User: A tyrosine flanked by an aspartate and an arginine stands out at this site on a DNA-binding MarR family transcriptional regulator from Burkholderiaceae.

Target: MSNDSDTRRRAEAVLQFNRFYRTFLGAQRDDQPSSPFSLTEIRVLRELDSVGTQTSATLARTLALDSGYLSRILASFARRHLIARSASQADARRTFIYLTEAGRSTYASLKDAAIGGLADRLGKLTTAEQEELINAMEVVQRLLR

Starting minibinder: SKYEDKLRRFKNYMRREARKLAKLKENSKEYEDFKVQLLELADRQNLMFDQEDVFSMLKAILAGEDEEEDGEGEEEDEKYYNKKLKKL

The two are predicted to dock like this:
Amino acid sequence: MSNDSDTRRRAEAVLQFNRFYRTFLGAQRDDQPSSPFSLTEIRVLRELDSVGTQTSATLARTLALDSGYLSRILASFARRHLIARSASQADARRTFIYLTEAGRSTYASLKDAAIGGLADRLGKLTTAEQEELINAMEVVQRLLR
Amino acid sequence: SKYEDKLRRFKNYMRREARKLAKLKENSKEYEDFKVQLLELADRQNLMFDQEDVFSMLKAILAGEDEEEDGEGEEEDEKYYNKKLKKL
Repeated sequence: MSNDSDTRRRAEAVLQFNRFYRTFLGAQRDDQPSSPFSLTEIRVLRELDSVGTQTSATLARTLALDSGYLSRILASFARRHLIARSASQADARRTFIYLTEAGRSTYASLKDAAIGGLADRLGKLTTAEQEELINAMEVVQRLLR
Repeated sequence: SKYEDKLRRFKNYMRREARKLAKLKENSKEYEDFKVQLLELADRQNLMFDQEDVFSMLKAILAGEDEEEDGEGEEEDEKYYNKKLKKL
């Protein structure tokens, strides 16, 4: 019976795809104009834009981020006036983080730029190839959910 | 490719810096600061590492389980990334 051998071989193919895709995404970002924000910083902005207020502990857990690095990111965002903090008067241990209006505007611009860059890349494919790509990505998302 | 060269250079940098830090206790302040520094550097260079990948590679280097690249390339990679760290 070769089912274990086939499963191991398929797992190796998934790992190979992961390495390919990470390289592809990195190369895509290198071809775009430089951004003042890292990918992790953009993930933090997106989460705050999506969920609204939350504690740093919840944010680190949700994004699976090292708490030390997140702390550095949030300090930077505060210095740039992209986030603000509010403390619960009922519980001083609860400090909530939220985007300022400048933070929301900044994320909106980053999102538009990211979509624009992807649209440019997809434009190098025919419409049929774009559909094939999106369908394949949807299959991956469905099967690996 | 340009991305693959950048990835190779970052790995060489990490190997060289981890060897300098090999006497540090795991979870010391210096070790934790180094981990955060690596994450920030990789992130700023658009290297698509998960945190777990960076930490696993660091542990492998400190345990002597990782293959080294030698010579001028490794030293030049160290100088390159040290300069980038000062800009951060």

How do they meet?

Reply: That tyrosine, target Tyr69, lies against Val36, Leu39, Glu40 and Asp43 of the binder's second helix. The binder's following loop reaches target Arg22 and Arg29. All structures and outcomes here are computed, not measured.

User: What does the trial Leu47→Asp + Met48→Phe + Glu74→Ala do?

Reply: Only Met48, in that loop, has steady contacts beforehand, with target Arg22, Leu25 and Leu39. The result is a better predicted binder and becomes the current lead. The binder shifts, Asp47 hydrogen-bonds to target Ser34 and Ser35, and Lys35 pairs with target Asp66, while Phe48 and Ala74 lack steady partners. The new polar contacts may explain the gain.

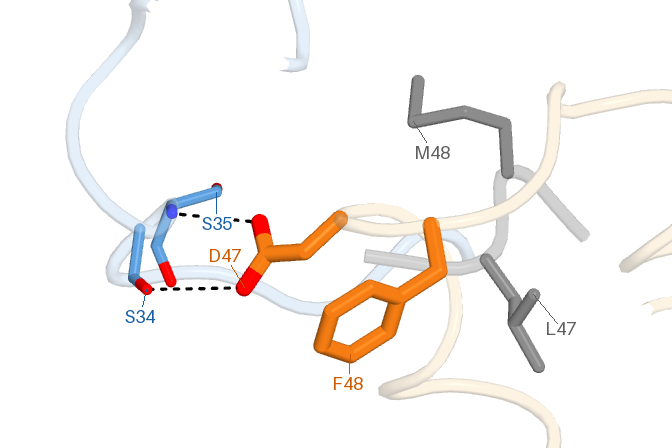
Met48→Phe and Leu47→Asp near target Ser34 and Ser35, with the old binder overlaid on the new pose (old side chains gray, new orange, target blue). These views use one predicted model apiece and draw its polar contacts as dashes; only those that persist from model to model count as bonds in the text.

User: What about Asp43→Asn + Leu58→Phe + Leu88→Phe?

Reply: Asp43 hydrogen-bonds to target Ser38, Leu39, Thr40 and Tyr69; Leu58 grazes target Thr40, and Leu88's backbone bonds to target Arg72. This is a much poorer predicted binder, with no reliable placement. Asparagine may disrupt a network suited to a carboxylate, though the added rings could also matter.

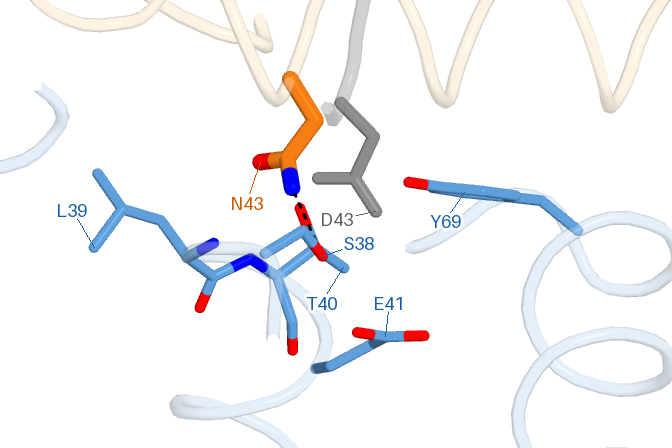
Asp43→Asn beside target Ser38, Thr40 and Tyr69.

User: And Asp53→Glu + Ser56→Gln, in the third helix?

Reply: Asp53 forms a salt bridge with target Arg22; Ser56 has no steady partner. The pair gives a poorer predicted binder. The pose moves and neither new residue engages the target. Binder Glu4 also loses target Arg19, so the cost may be indirect.

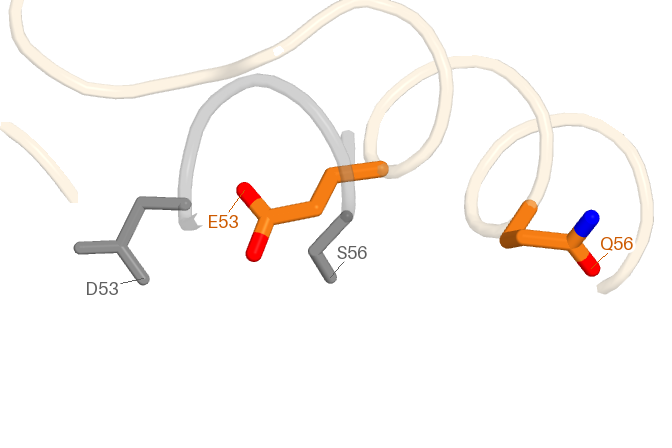
Asp53→Glu and Ser56→Gln, with the old binder overlaid on the new pose.

User: How about Asp53→Glu + Val54→Phe?

Reply: Asp53 pairs with target Arg22, and Val54 rests on target Leu39. This better predicted binder becomes the current lead. Neither new residue holds a contact, but the binder resettles, bringing Asp47 to target Arg29 and Leu39, and Phe48 to target Arg22. Since Glu53 also appears in the previous trial, Phe54 may encourage that fit.

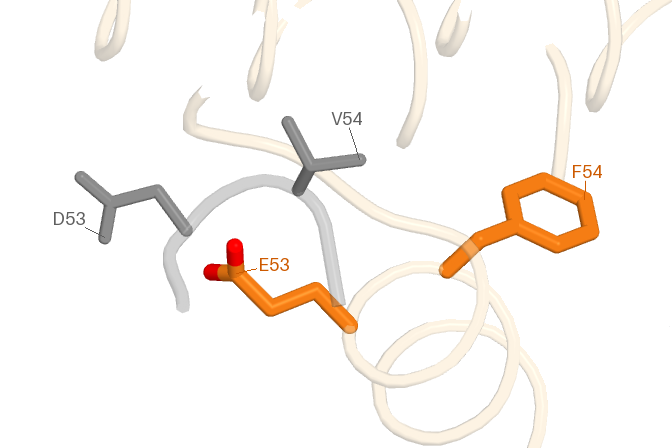
Asp53→Glu and Val54→Phe, with the old binder overlaid on the new pose.

User: What follows from Glu40→Val + Asp43→Thr + Phe48→Thr?

Reply: Glu40 touches target Tyr69 and pairs with target Arg72, Asp43 holds its hydrogen-bond network, and Phe48 leans on target Arg22. A much poorer predicted binder results. Val40 still packs but cannot form the salt bridge, and Thr43 hydrogen-bonds only to target Tyr69. Losing both carboxylates probably hurts.

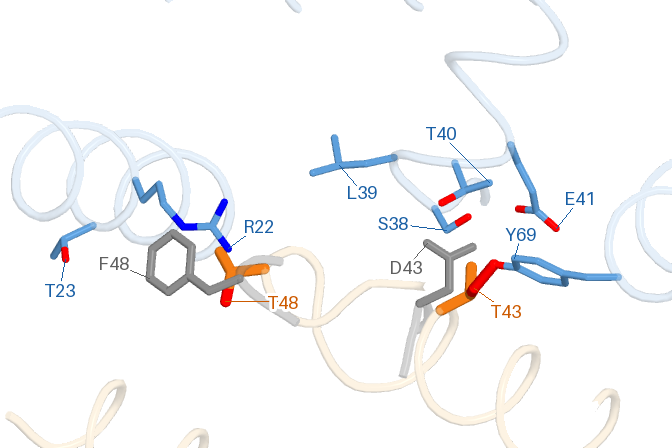
Asp43→Thr and Phe48→Thr near target Arg22, Ser38, Thr40 and Tyr69.

User: And Lys35→Leu + Leu39→Ala + Arg44→Ala?

Reply: Lys35 and Arg44 pair with target Asp66 and Glu41 respectively, while binder Leu39 covers target Asp66 and Tyr69. The variant is a poorer predicted binder. It docks differently, with Leu35 against target Tyr69 and Arg72, perhaps because the lost charges help orient the helix.

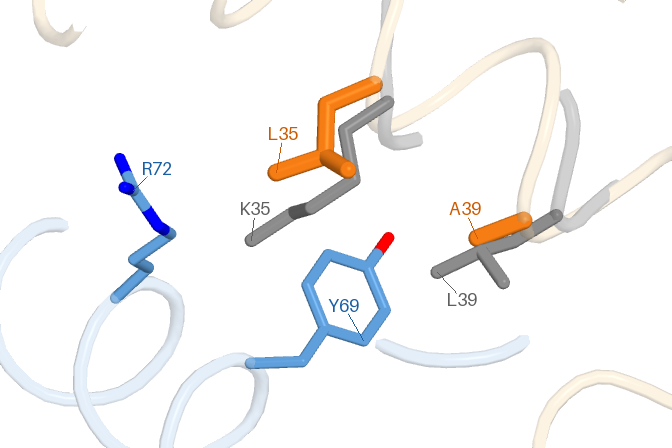
Lys35→Leu and Leu39→Ala near target Tyr69 and Arg72, with the old binder overlaid on the new pose.

User: What about Lys35→Gln + Glu40→Ile + Phe48→Arg?

Reply: The originals meet target Asp66, Arg72 and Arg22, respectively. This is a far poorer predicted binder, without a dependable pose. Plausibly, it suffers from losing salt bridges while placing a positive charge near target Arg22.

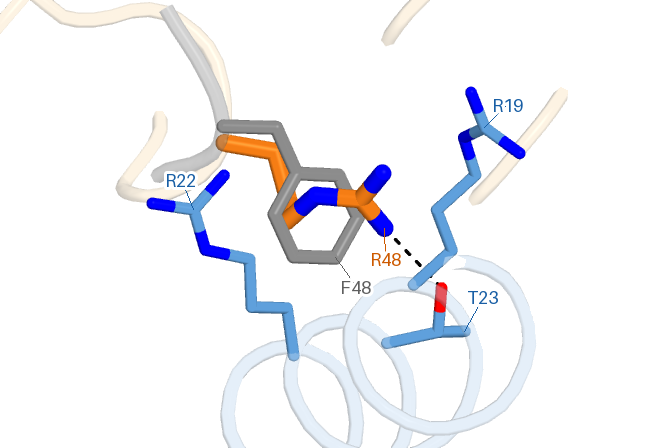
Phe48→Arg near target Arg19, Arg22 and Thr23.

User: And Tyr3→Val + Glu4→Lys + Lys35→Leu?

Reply: In the first helix, Tyr3 hydrogen-bonds to target Asp30 and Glu4 is unengaged; Lys35 pairs with target Asp66. The changes make a much poorer predicted binder. Val3 and Lys4 find no steady partner and Leu35 only brushes target Asp66, suggesting the lost polar contacts matter.

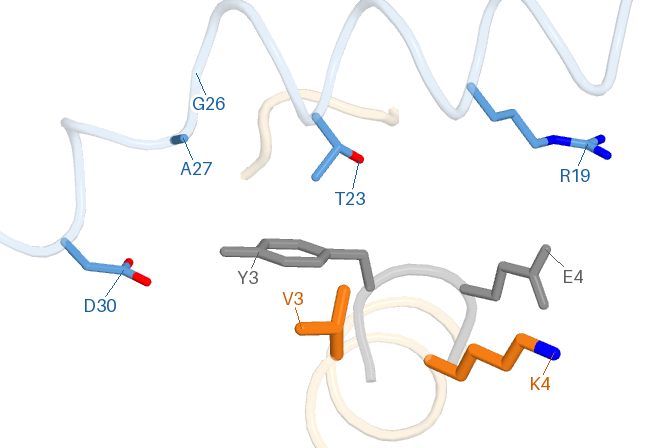
Tyr3→Val and Glu4→Lys near target Arg19, Thr23 and Asp30.

User: What does Leu62→Lys + Lys79→Glu do?

Reply: Neither original, in the third and fourth helices, steadily touches the target. It is a comparable predicted binder, so the current lead stays. Both replacements also remain off the interface, which probably explains the tolerance.

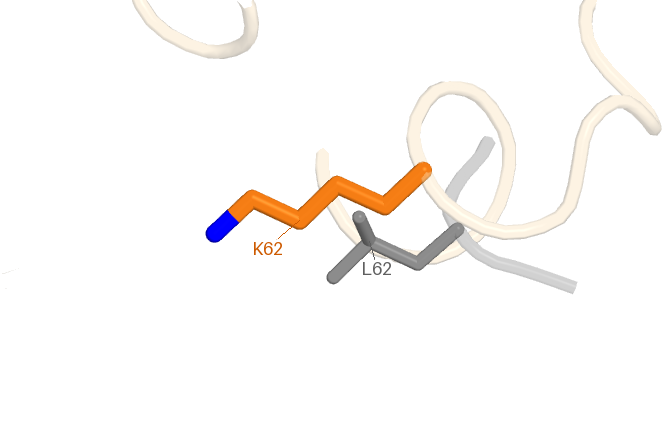
Leu62→Lys on the binder.

User: How about Tyr3→Asn + Asp43→Thr + Phe48→Asp?

Reply: Tyr3 bonds to target Asp30, Asp43 to target Ser38, Thr40 and Tyr69, and Phe48 touches target Arg22. The design is a far poorer predicted binder and cannot be placed confidently. Disturbing separate patches together may leave too little support.

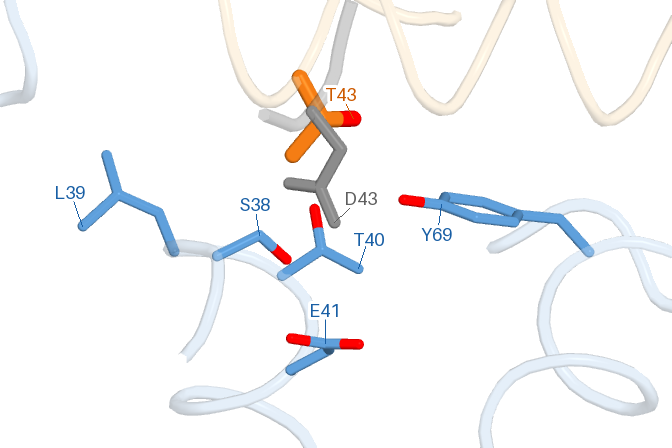
Asp43→Thr beside target Ser38, Thr40 and Tyr69.

User: And Phe48→Trp + Gln51→Lys + Leu88→Phe?

Reply: Phe48 meets target Arg22, Gln51 hydrogen-bonds to the backbone of target Ala64 and Asp66, and Leu88 skims target Arg72. This yields a poorer predicted binder. Trp48 reaches target Arg22 and Leu25, but Lys51 drops the backbone bonds, a likely cost.

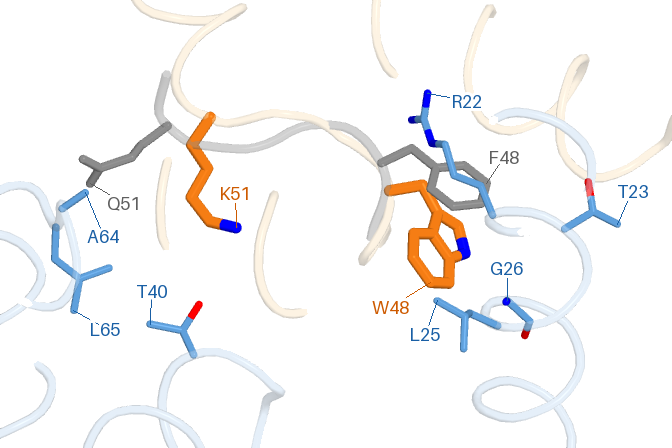
Phe48→Trp and Gln51→Lys near target Arg22, Leu25, Thr40 and Ala64.

User: What about Asp47→Leu + Phe48→Asp + Glu69→Asp?

Reply: Asp47 pairs with target Arg29, Phe48 rests on target Arg22, and Glu69 is unengaged. Together they give a much poorer predicted binder. In a shifted pose, Asp48 gains a salt bridge to target Arg22, which apparently cannot replace the lost bridge and ring.

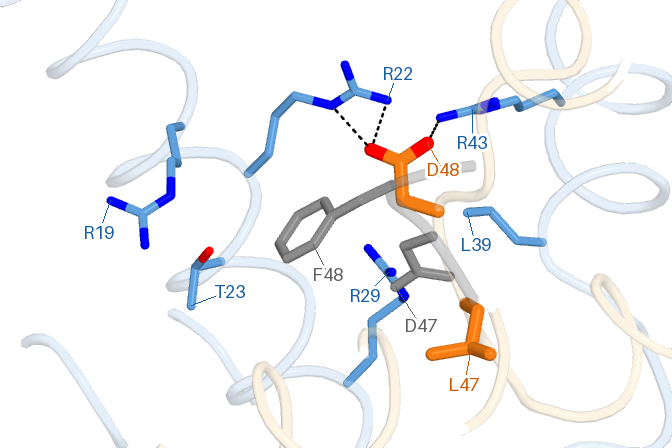
Phe48→Asp and Asp47→Leu near target Arg22, Arg29 and Leu39.

User: And Asp47→Leu + Phe48→Asp + Gly71→Glu?

Reply: Asp47 and Phe48 again start at target Arg29 and Arg22, while loop residue Gly71 has no partner. It is a poorer predicted binder than the current lead. The same exchange of salt bridges occurs, and Glu71 stays free; the contacts don't clearly explain the smaller penalty.

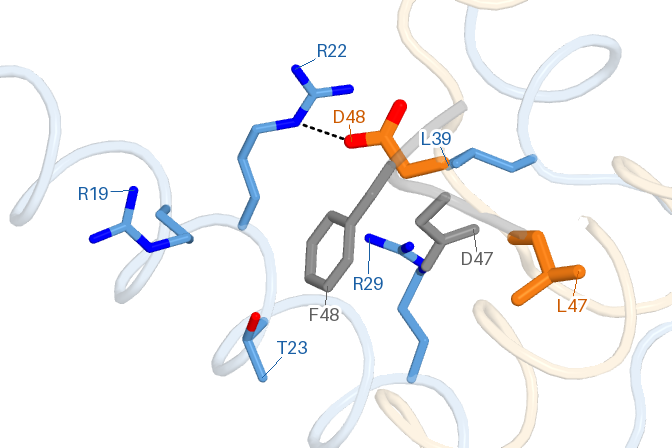
Phe48→Asp and Asp47→Leu beside target Arg19, Arg22 and Arg29.

User: What comes of Glu40→Asp + Gln51→Ser + Leu88→Phe?

Reply: Glu40 pairs with target Arg72, which Leu88 grazes, and Gln51 bonds to the target's backbone. The outcome is a far poorer predicted binder. Asp40 loses the bridge and sits near the like-charged target Glu41, and Ser51 loses contact, although Phe88 settles on target Arg72. Shorter side chains probably lack the necessary reach.

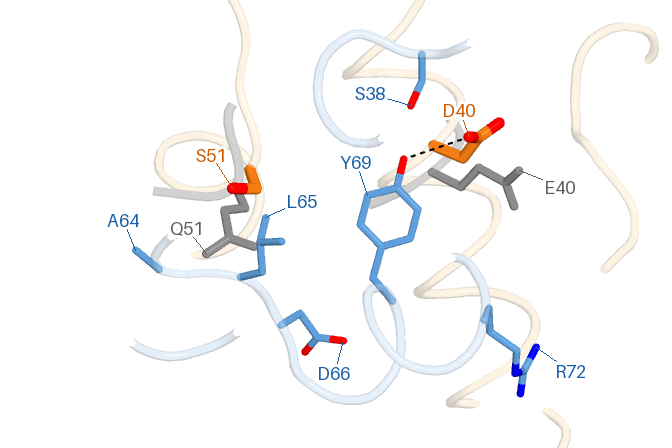
Glu40→Asp and Gln51→Ser near target Ala64, Asp66, Tyr69 and Arg72.

User: How about Leu39→Tyr + Arg44→Ser + Gln51→Leu?

Reply: Binder Leu39 covers target Asp66 and Tyr69, Arg44 pairs with target Glu41, and Gln51 holds the target loop around Leu65. This much poorer predicted binder has no trustworthy pose. Crowding by tyrosine or the lost polar groups could be responsible.

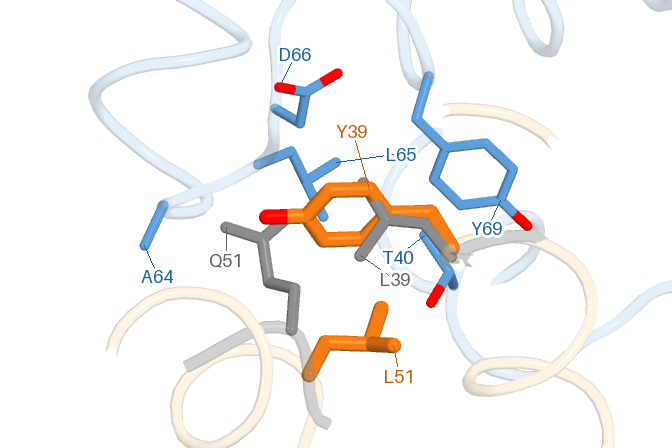
Gln51→Leu and Leu39→Tyr near target Leu65, Asp66 and Tyr69.

User: And Asp47→Leu + Phe48→Leu + Met57→Leu?

Reply: Asp47 and Phe48 engage target Arg29 and Arg22; Met57 has no steady contact. The trial produces a much poorer predicted binder. The pose shifts, Leu48 nestles against target Leu25 and Leu39, and Leu47 disengages. Hydrophobic packing seems not to compensate for the missing charge pair.

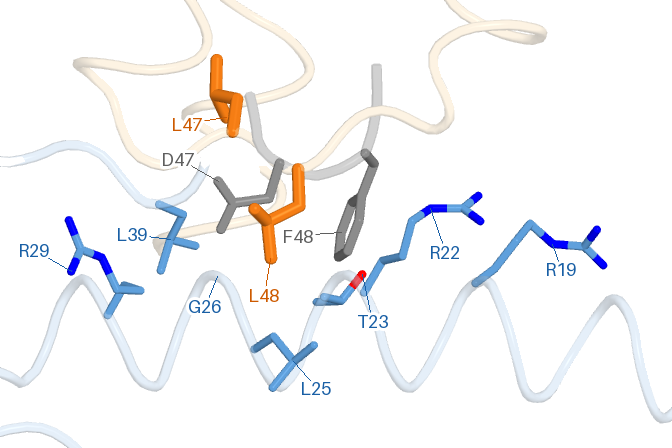
Phe48→Leu and Asp47→Leu near target Arg22, Leu25, Arg29 and Leu39.

User: What does Glu40→Tyr + Arg44→Met do?

Reply: The originals form salt bridges with target Arg72 and Glu41. Replacing them makes a far poorer predicted binder. Tyr40 lies on target Tyr69 and Met44 on target Ser38, but both bridges vanish, suggesting this patch prefers complementary charges.

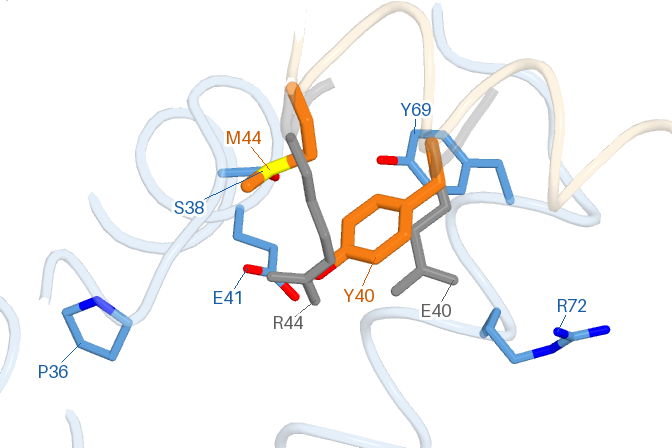
Glu40→Tyr and Arg44→Met near target Ser38, Glu41, Tyr69 and Arg72.

User: And Ala18→Leu + Ser56→Gln + Leu62→Lys?

Reply: None of these first- and third-helix residues steadily contacts the target. The variant is a better predicted binder and becomes the current lead. The replacements also stay clear, so contacts don't explain the gain; a steadier binder fold is one possibility.

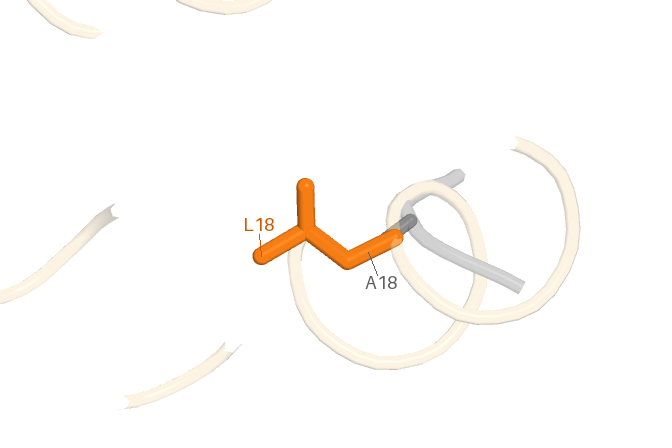
Ala18→Leu on the binder.

User: Which design is best overall?

Reply: The current lead, carrying Ala18→Leu + Leu47→Asp + Met48→Phe + Asp53→Glu + Val54→Phe + Ser56→Gln + Leu62→Lys + Glu74→Ala. It is a far better predicted binder than the start, with a confidently modelled interface.

Final sequence: SKYEDKLRRFKNYMRRELRKLAKLKENSKEYEDFKVQLLELADRQNDFFDQEEFFQMLKAIKAGEDEEEDGEGAEEDEKYYNKKLKKL

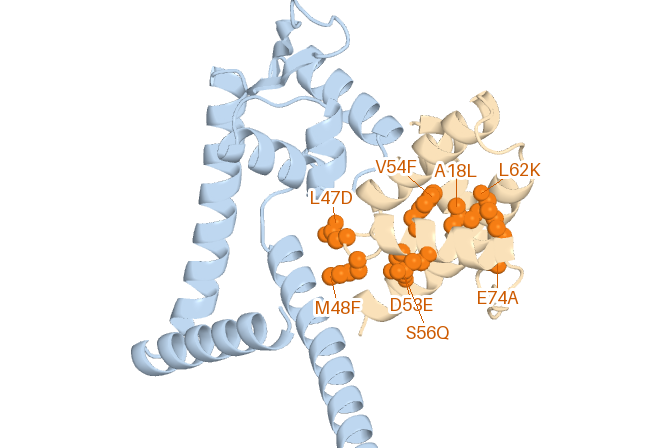
The final complex, with the target pale blue, the binder pale orange and side chains that differ from the start as orange spheres.

User: What does this target want from a binder?

Reply: The predictions favor a helix with Val36 and Leu39 against target Tyr69, and Asp43 hydrogen-bonding to target Ser38, Thr40 and Tyr69. Matched charges surround it: binder Lys35, Glu40, Arg44 and Asp47 face target Asp66, Arg72, Glu41 and Arg29, respectively. Gln51 offers an amide to the target's loop backbone, while aromatic Tyr3 and Phe48 lie along the target helix spanning Arg22 to Asp30.

Because the changes come in groups, individual roles remain inferences. Still, the predictions disfavor trading those charges for hydrophobic groups, shortening Glu40 or Gln51, and replacing Asp43 with a neutral residue. They favor keeping that polar framework while exploring positions outside the interface.